# Fitting a minibinder to a Deinococcus DUF3197 protein

How does a helical binder grip a surface made largely of loops? The site on this DUF3197 domain-containing protein from Deinococcus combines a stretch rich in proline and glycine with nearby charged residues. It offers small nonpolar surfaces, backbone groups and charges, and each asks for different chemistry from our 89-residue minibinder.

Target sequence: MNVADPLGVPGAPQETLNAVMARVEGSELTGGRLILVTDRQGERPRAGYAALLVTGQGAGASAVVTAAAFGPRFGAAGAQALSALVRWAEGQNLPVRETVLSASDFTRVLAEPDADEVAHLVASSNPSDPGIYTVRPVPAGS

Starting binder sequence: NRRREEILNYADALLVEFIEELFAQPISPETRRRLIAFYLYFRGLLRFIRRNQGNFSDGEFLRAMSIVLRGMNREMAELRRQVEREAQQ

In silico complex, binder last:
Amino acid sequence: MNVADPLGVPGAPQETLNAVMARVEGSELTGGRLILVTDRQGERPRAGYAALLVTGQGAGASAVVTAAAFGPRFGAAGAQALSALVRWAEGQNLPVRETVLSASDFTRVLAEPDADEVAHLVASSNPSDPGIYTVRPVPAGS
Amino acid sequence: NRRREEILNYADALLVEFIEELFAQPISPETRRRLIAFYLYFRGLLRFIRRNQGNFSDGEFLRAMSIVLRGMNREMAELRRQVEREAQQ
């Protein structure tokens, strides 16, 4: 597995999303998946995520991980960036998955992602419903 | 080396906690760009030391980490003052 240098900036949703979109521009996404990485599961209204994007299969697979910048932990901009990222993945027919790391592993893996550790995150991830991450406009009078 | 890993993880956590703290505050686009440059620079230094630590003696490792941590703390203090000045406007 080929692991690229980490993308984005912790707590900077727009810059991190832009880095992901620039990285995937023109890239072949066949066999890919989006894995949302968090250091704590279960508190979704306050959760923060890094993104792990995997393309290809086996030893030739490529992966890139972002800083933690997505989700409501990082305010409205973070929630909007998570929604945009997940909607992009849906438009590309990429499965959305989720995995959890301890707080210390979260810092270490995001700082220096290692091919074996990234492969473990991929293998330990679980399918997730994209709808739980997206923000929808509420009709007037709701 | 468990001791070295603890020092590197401390530095990584310090950097991440600092940048997240400041991004949570209202800041000018110029200060936002400074914060991003600061993060990328020190992340790069920490990644370099981590990847090359096998080529360092323990003394060389500690000296390199001391230089990086001192530089990080100095720049963090300056960036905090900048954010505080903007909050007073």
């Amino acid at each position: 597995m080929n692991v690229a240098d980490p993308l984005g900036v912790p707590g900077a949703p727009q810059e991190t999303l832009n880095a992901v979109m620039a990285r995937v521009e023109g890239s072949e996404l066949t066999g890919g998946r989006l894995i949302l990485v968090t250091d704590r599961q279960g508190e979704r209204p306050r959760a923060g995520y890094a993104a792990l994007l995997v393309t290809g299969q086996g030893a030739g697979a490529s992966a890139v991980v972002t800083a933690a910048a997505f989700g409501p932990r990082f305010g409205a901009a973070g929630a909007q960036a998570l929604s945009a990222l997940v909607r992009w993945a849906e438009g590309q027919n990429l499965p959305v998955r989720e995995t959890v790391l301890s707080a210390s592993d979260f810092t270490r893996v995001l700082a220096e992602p290692d091919a074996d550790e990234v492969a473990h995150l991929v293998a330990s991830s679980n399918p997730s419903d994209p709808g739980i991450y997206t923000v929808r406009p509420v009709p007037a009078g709701s | 080396n468990r001791r070295r890993e603890e020092i590197l993880n401390y530095a990584d956590a310090l950097l991440v906690e600092f940048i997240e703290e400041l991004f949570a505050q209202p800041i000018s686009p110029e200060t936002r760009r400074r914060l991003i440059a600061f993060y990328l620079y020190f992340r790069g230094l920490l990644r370099f030391i981590r990847r090359n630590q096998g080529n360092f003696s323990d003394g060389e490792f500690l000296r390199a980490m001391s230089i990086v941590l001192r530089g990080m703390n100095r720049e963090m203090a300056e960036l905090r003052r900048q954010v505080e000045r903007e909050a007073q406007q």

Every structure and every effect on binding here is computed, not measured. Each trial edits the best design so far, called the template, and is compared with it.

## 1. Ala13Pro/Ile19Leu

Q: On the binder's first helix, Ala13 grazes target Thr107 and Ile19 rests on target Pro10. What's the verdict on Ala13Pro/Ile19Leu?

A: Neutral. Predicted binding is about the same, and the template stays. Pro13 packs against target Thr107, while Leu19 only brushes target Val9 and Pro10. A gain and a loss may cancel, or neither edit may matter much.

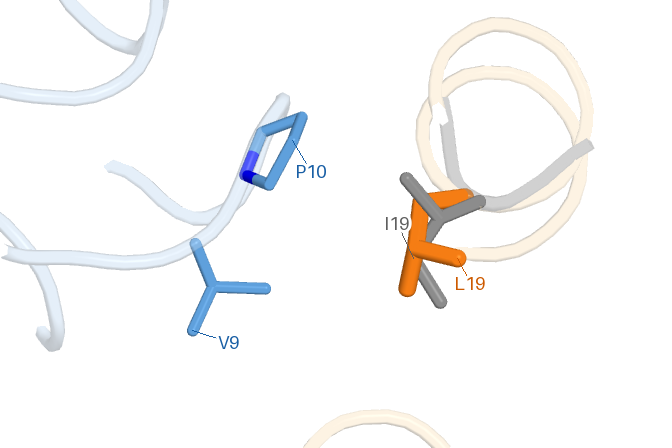
Ile19Leu beside target Val9 and Pro10, with the old side chain gray, the new one orange and target residues blue. Throughout, dashed lines are the polar contacts of just the one model drawn; the text counts only contacts that most of the models share.

## 2. Tyr39His

Q: Consider Tyr39His, on the binder's second helix, where the tyrosine lies against target Val9 and Pro10. Does it raise, lower or preserve binding?

A: It lowers predicted binding, so Tyr39 stays. Histidine reaches the same residues, but its smaller, more polar ring probably covers this nonpolar patch less well.

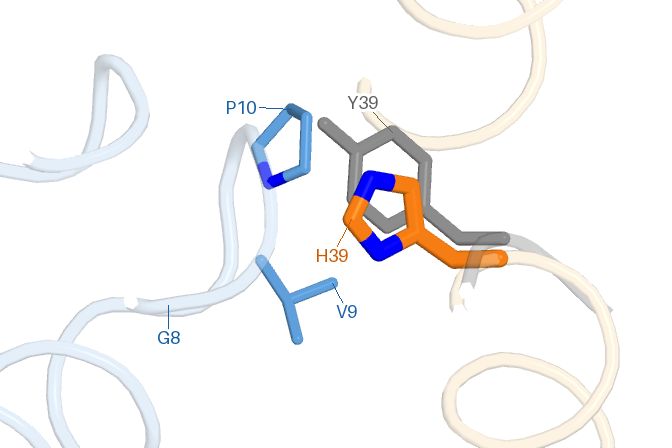
Tyr39His with target Gly8, Val9 and Pro10.

## 3. Arg32Lys/Arg43Pro

Q: In the second helix, Arg32 packs and forms a salt bridge with target Glu15, while Arg43 skims target Pro6 and Gly8. Does Arg32Lys/Arg43Pro outperform the template?

A: No. It is predicted to do far worse, with no reliable placement on the target, and is dropped. Lysine keeps the charge, whereas proline lacks the amide hydrogen a helix needs. A distorted helix is plausible, but either edit could contribute.

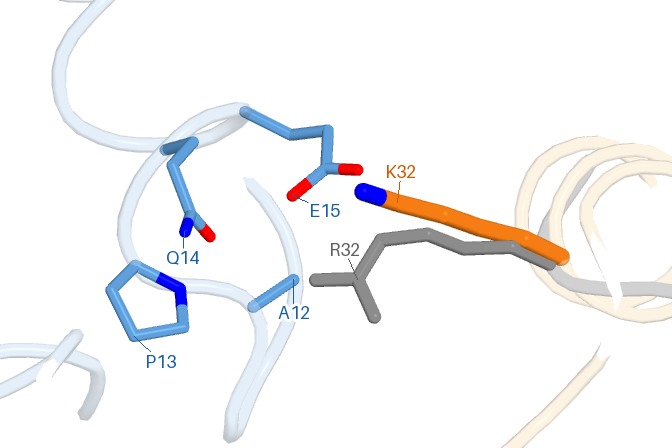
Arg32Lys, laid onto the earlier design's pose, near target Ala12, Pro13, Gln14 and Glu15.

## 4. Leu8Phe/Val16Gln

Q: In the first helix, Leu8 makes no lasting contact with the target, and Val16 sits on target Pro10. What's the verdict on Leu8Phe/Val16Gln?

A: Favourable. Predicted binding improves, and both edits enter the template. Gln16 keeps the Pro10 contact and extends to target Thr107, packing against it and hydrogen-bonding to its backbone. Binder Arg47 gains packing on target Asp5, while binder Glu20 leaves Pro10. Glutamine's reach and polar tip offer a likely explanation, though Phe8, still without steady contact, could help indirectly.

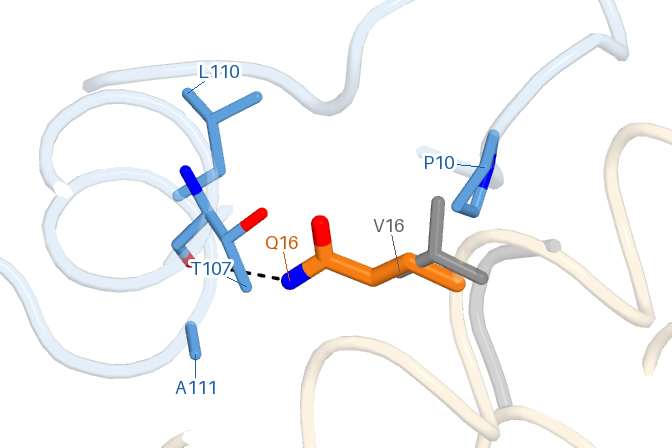
Val16Gln with target Pro10, Thr107, Leu110 and Ala111.

## 5. Asn9Val/Tyr39Phe

Q: Consider Asn9Val/Tyr39Phe. Asn9, in the first helix, lightly touches target Thr107 and Arg108, and Tyr39 covers target Val9 and Pro10. Does binding rise, fall or hold?

A: It is predicted to fall sharply, and the template stands. Phe39 retains the packing, but the binder's new Val9 has no steady partner, and binder Gln16 loses its hold on target Thr107. Each edit removes a polar group, so we cannot yet tell which loss matters.

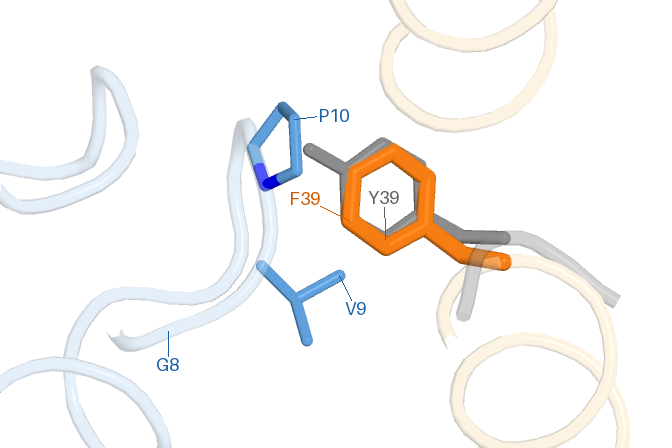
Tyr39Phe alongside target Gly8, Val9 and Pro10.

## 6. Asn9Ile/Gln16Leu

Q: Binder Asn9 grazes target Thr107 and Arg108, while Gln16 packs on target Pro10 and Thr107 and bonds to the latter's backbone. Does Asn9Ile/Gln16Leu beat the template?

A: No, its predicted binding is much weaker, and it is set aside. Leu16 keeps the packing, but its side chain cannot hydrogen-bond, and Ile9 makes no stable contact. Binder Glu20 also slips off target Phe74. The result fits a need for a polar tip at position 16, without isolating it.

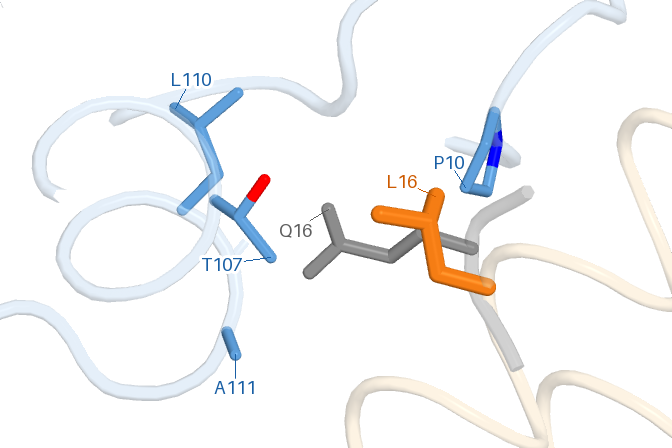
Gln16Leu with target Pro10, Thr107, Leu110 and Ala111.

## 7. Arg32His

Q: Binder Arg32 pairs its charge with target Glu15. What's the verdict on Arg32His?

A: Unfavourable, with weaker predicted binding, so Arg32 remains. His32 packs against Glu15 and hydrogen-bonds to it, but the salt bridge is gone. A shorter, mostly neutral side chain is probably a poorer partner for a carboxylate.

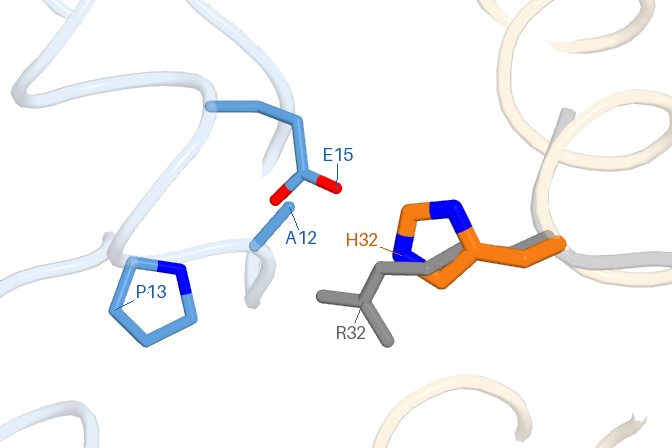
Arg32His near target Ala12, Pro13 and Glu15.

## 8. Phe23Lys/Arg43Ala

Q: Consider Phe23Lys/Arg43Ala. Phe23, in the first helix, lies across target Val9, Gly11 and Ala12, and in this template Arg43 hydrogen-bonds to the backbone of target Pro6. Is binding raised, lowered or preserved?

A: Greatly lowered in the prediction, which yields no trustworthy complex. Neither edit is kept. Lysine puts a charge where a flat ring covers small, uncharged residues, and alanine has no side-chain donor for the backbone. Either could be costly.

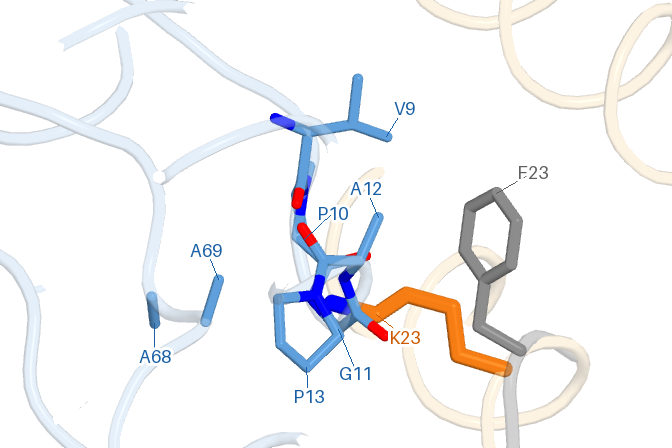
Phe23Lys, laid onto the earlier design's pose, by target Val9 through Pro13, Ala68 and Ala69.

## 9. Asp12Phe/Tyr39Trp

Q: Asp12, in the first helix, touches target Ala111, and Tyr39 packs against target Val9 and Pro10. Is Asp12Phe/Tyr39Trp an advance on the template?

A: No, it is predicted to fall far behind and is discarded. Both new rings keep the old contacts, and Trp39 adds a hydrogen bond to the backbone of target Gly8. Binder Asn9 gains packing on target Arg108, while binder Gln16 loses packing on target Thr107. These contacts hardly explain so large a drop, though the added bulk may disturb the fit.

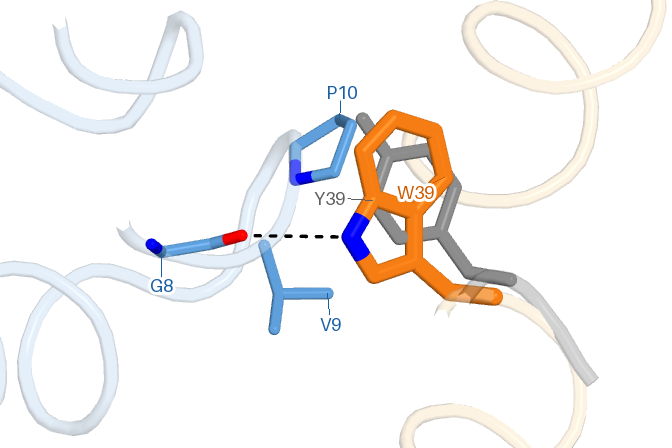
Tyr39Trp with target Gly8, Val9 and Pro10.

## 10. Glu5Ser/Tyr39Phe

Q: Glu5, early in the first helix, just reaches target Arg108, while Tyr39 rests on target Val9 and Pro10. What's the verdict on Glu5Ser/Tyr39Phe?

A: Strongly unfavourable for predicted binding, so the template holds. Ser5 has no steady contact, and Phe39 packs as before. Binder Arg43 gains a bond to the backbone of target Gly8, but binder Gln16 loses its bond to target Thr107. This echoes trial 5 and casts suspicion on removing the tyrosine hydroxyl, although that group has no evident target partner and Phe39 again comes with another edit.

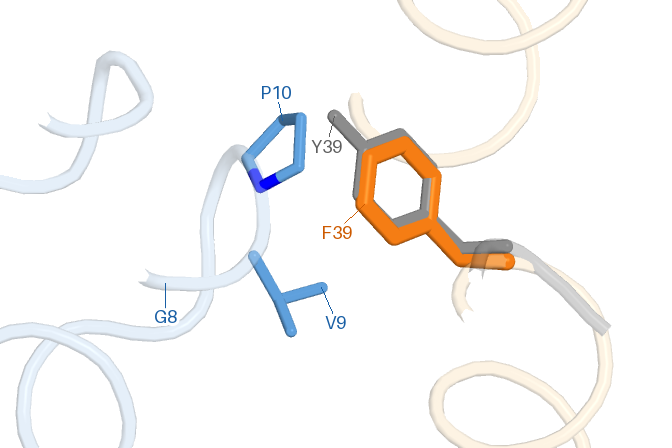
Tyr39Phe next to target Gly8, Val9 and Pro10.

## 11. Tyr39Ser

Q: Consider Tyr39Ser, which replaces the binder's ring on target Val9 and Pro10 with a short hydroxyl side chain. Does binding rise, fall or hold?

A: Predicted binding falls steeply, with no dependable docking, and Tyr39 is retained. A hydroxyl so close to the helix evidently cannot stand in for the ring. Taken together, the variants here suggest a need for tyrosine's particular size and polarity.

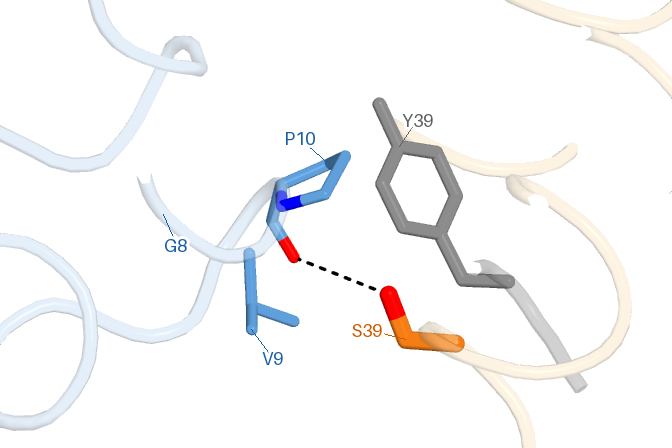
Tyr39Ser facing target Gly8, Val9 and Pro10.

## 12. Glu20Tyr/Arg32Ile

Q: Glu20, in the first helix, forms a salt bridge with target Arg73 and packs on target Phe74. Binder Arg32 pairs with target Glu15. Does Glu20Tyr/Arg32Ile outperform the template?

A: No. It is predicted to be far poorer, never settling convincingly on the target, and is dropped. Each edit removes a complementary charge, which probably accounts for the loss, though their shares are unknown.

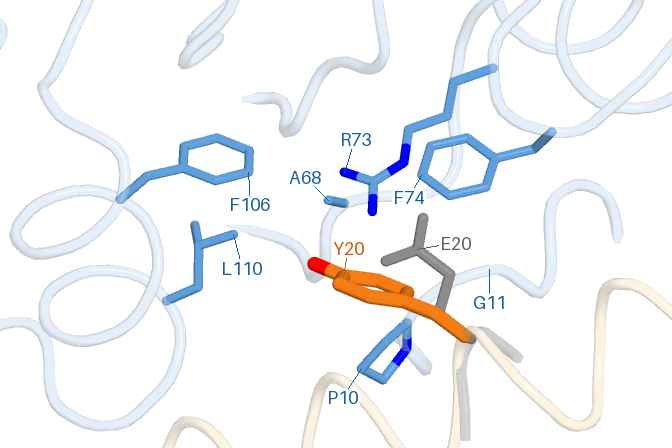
Glu20Tyr among target Pro10, Gly11, Ala68, Arg73, Phe74, Phe106 and Leu110.

## 13. Asn9Val

Q: Binder Asn9 makes only glancing contact with target Thr107 and Arg108. What's the verdict on Asn9Val alone?

A: Unfavourable. Predicted binding weakens, and Asn9 stays. Valine grazes only Thr107, and binder Arg47 trades packing on target Asp5 for a bond to the backbone of target Ala111. This polar edge may suit an amide better than a branched hydrocarbon, which also fits trial 6. The drop is smaller than in trial 5, implying that Tyr39Phe adds to the cost there.

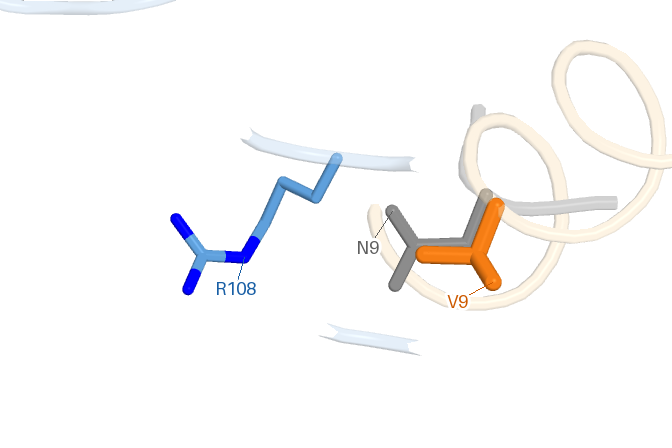
Asn9Val near target Arg108.

## 14. Arg43Lys

Q: Consider Arg43Lys, where the binder's arginine hydrogen-bonds to the backbone of target Pro6. Does it raise, lower or preserve binding?

A: It lowers predicted binding greatly and is not kept. Lys43 turns to target Ala111, packing there and bonding to its backbone. Binder Gln16 loses target Thr107, and binder Glu20 loses target Phe74. Since the charge is unchanged, arginine's reach and broad hydrogen-bonding head probably matter, as may also be true in trials 3 and 8.

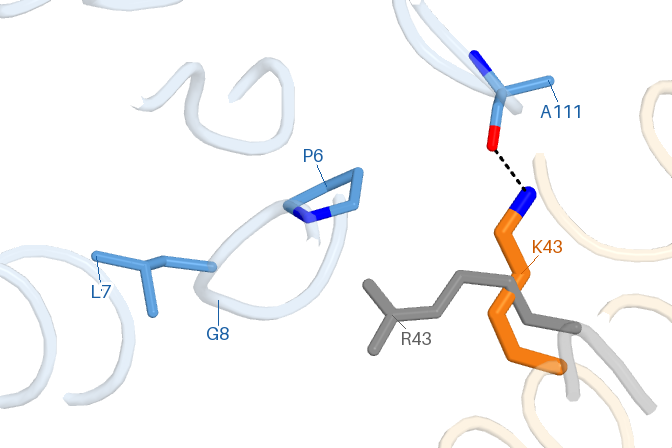
Arg43Lys with target Pro6, Leu7, Gly8 and Ala111.

## 15. Arg47Ile

Q: Arg47, in the second helix, packs on target Asp5 and Pro6 and forms salt bridges with target Asp5 and Glu112. Does Arg47Ile improve on the template?

A: No, predicted binding is much weaker, so Arg47 remains. Ile47 touches Pro6 and Glu112 but offers them no charge, and binder Arg50 loses its packing on Glu112. Hydrocarbon is probably a poor substitute between acidic side chains.

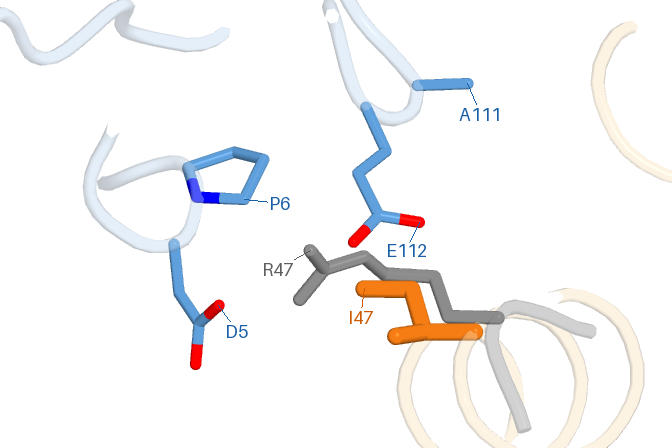
Arg47Ile with target Asp5, Pro6, Ala111 and Glu112.

## 16. Ile19Ser

Q: Binder Ile19 packs against target Pro10. What's the verdict on Ile19Ser?

A: Favourable. Predicted binding improves, and this becomes the template. Ser19 still packs on Pro10 and adds a hydrogen bond to its backbone, while binder Glu20 regains contact with that proline. A small donor seems to satisfy a backbone group that neither isoleucine's side chain nor that of leucine in trial 1 can bond to.

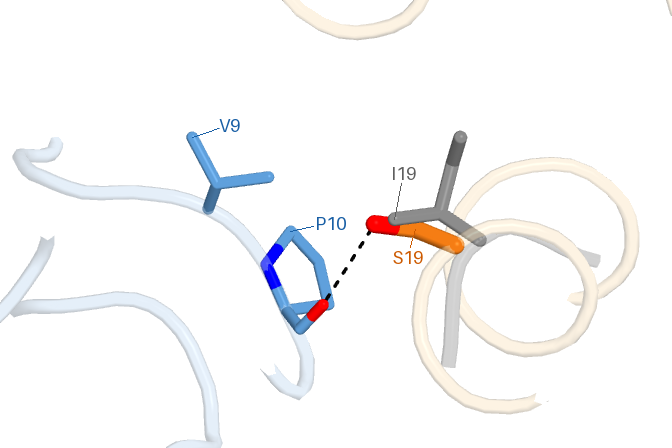
Ile19Ser beside target Val9 and Pro10.

## What this target wants

The best design carries Leu8Phe/Val16Gln/Ile19Ser. It is predicted to bind far better than the start, with a confidently modelled interface.

Final binder sequence: NRRREEIFNYADALLQEFSEELFAQPISPETRRRLIAFYLYFRGLLRFIRRNQGNFSDGEFLRAMSIVLRGMNREMAELRRQVEREAQQ

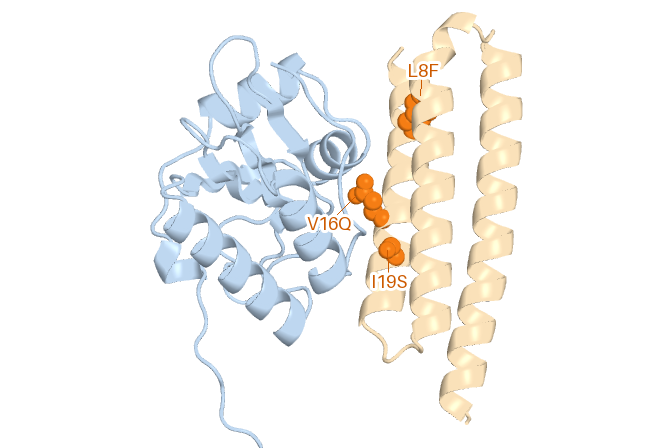
The final complex, with the target pale blue, the binder pale orange and side chains that differ from the start as orange spheres.

The predictions favor nonpolar cover over target Val9 through Ala12, supplied by binder Phe23, Ile36 and especially Tyr39. Alongside it, they favor side chains that hydrogen-bond to the target's backbone: Ser19 to Pro10, Arg43 to Pro6 and Gln16 to Thr107. They also favor matched charges, with binder Glu20 at target Arg73, Arg32 at target Glu15, and Arg47 between target Asp5 and Glu112.

Binder Asp12 and Arg50 add packing on target Ala111 and Glu112. Their individual worth remains unsettled, as does that of Ile36, which is never edited, and of Phe8, Gln16, Glu20 and Phe23, which change only in pairs.

The predictions argue against replacing Tyr39, even with another ring, removing the paired charges, swapping Arg43 for lysine, or putting a branched hydrocarbon at binder position 9. On this site, a side chain that keeps the same neighbours or the same charge can still be a poor substitute.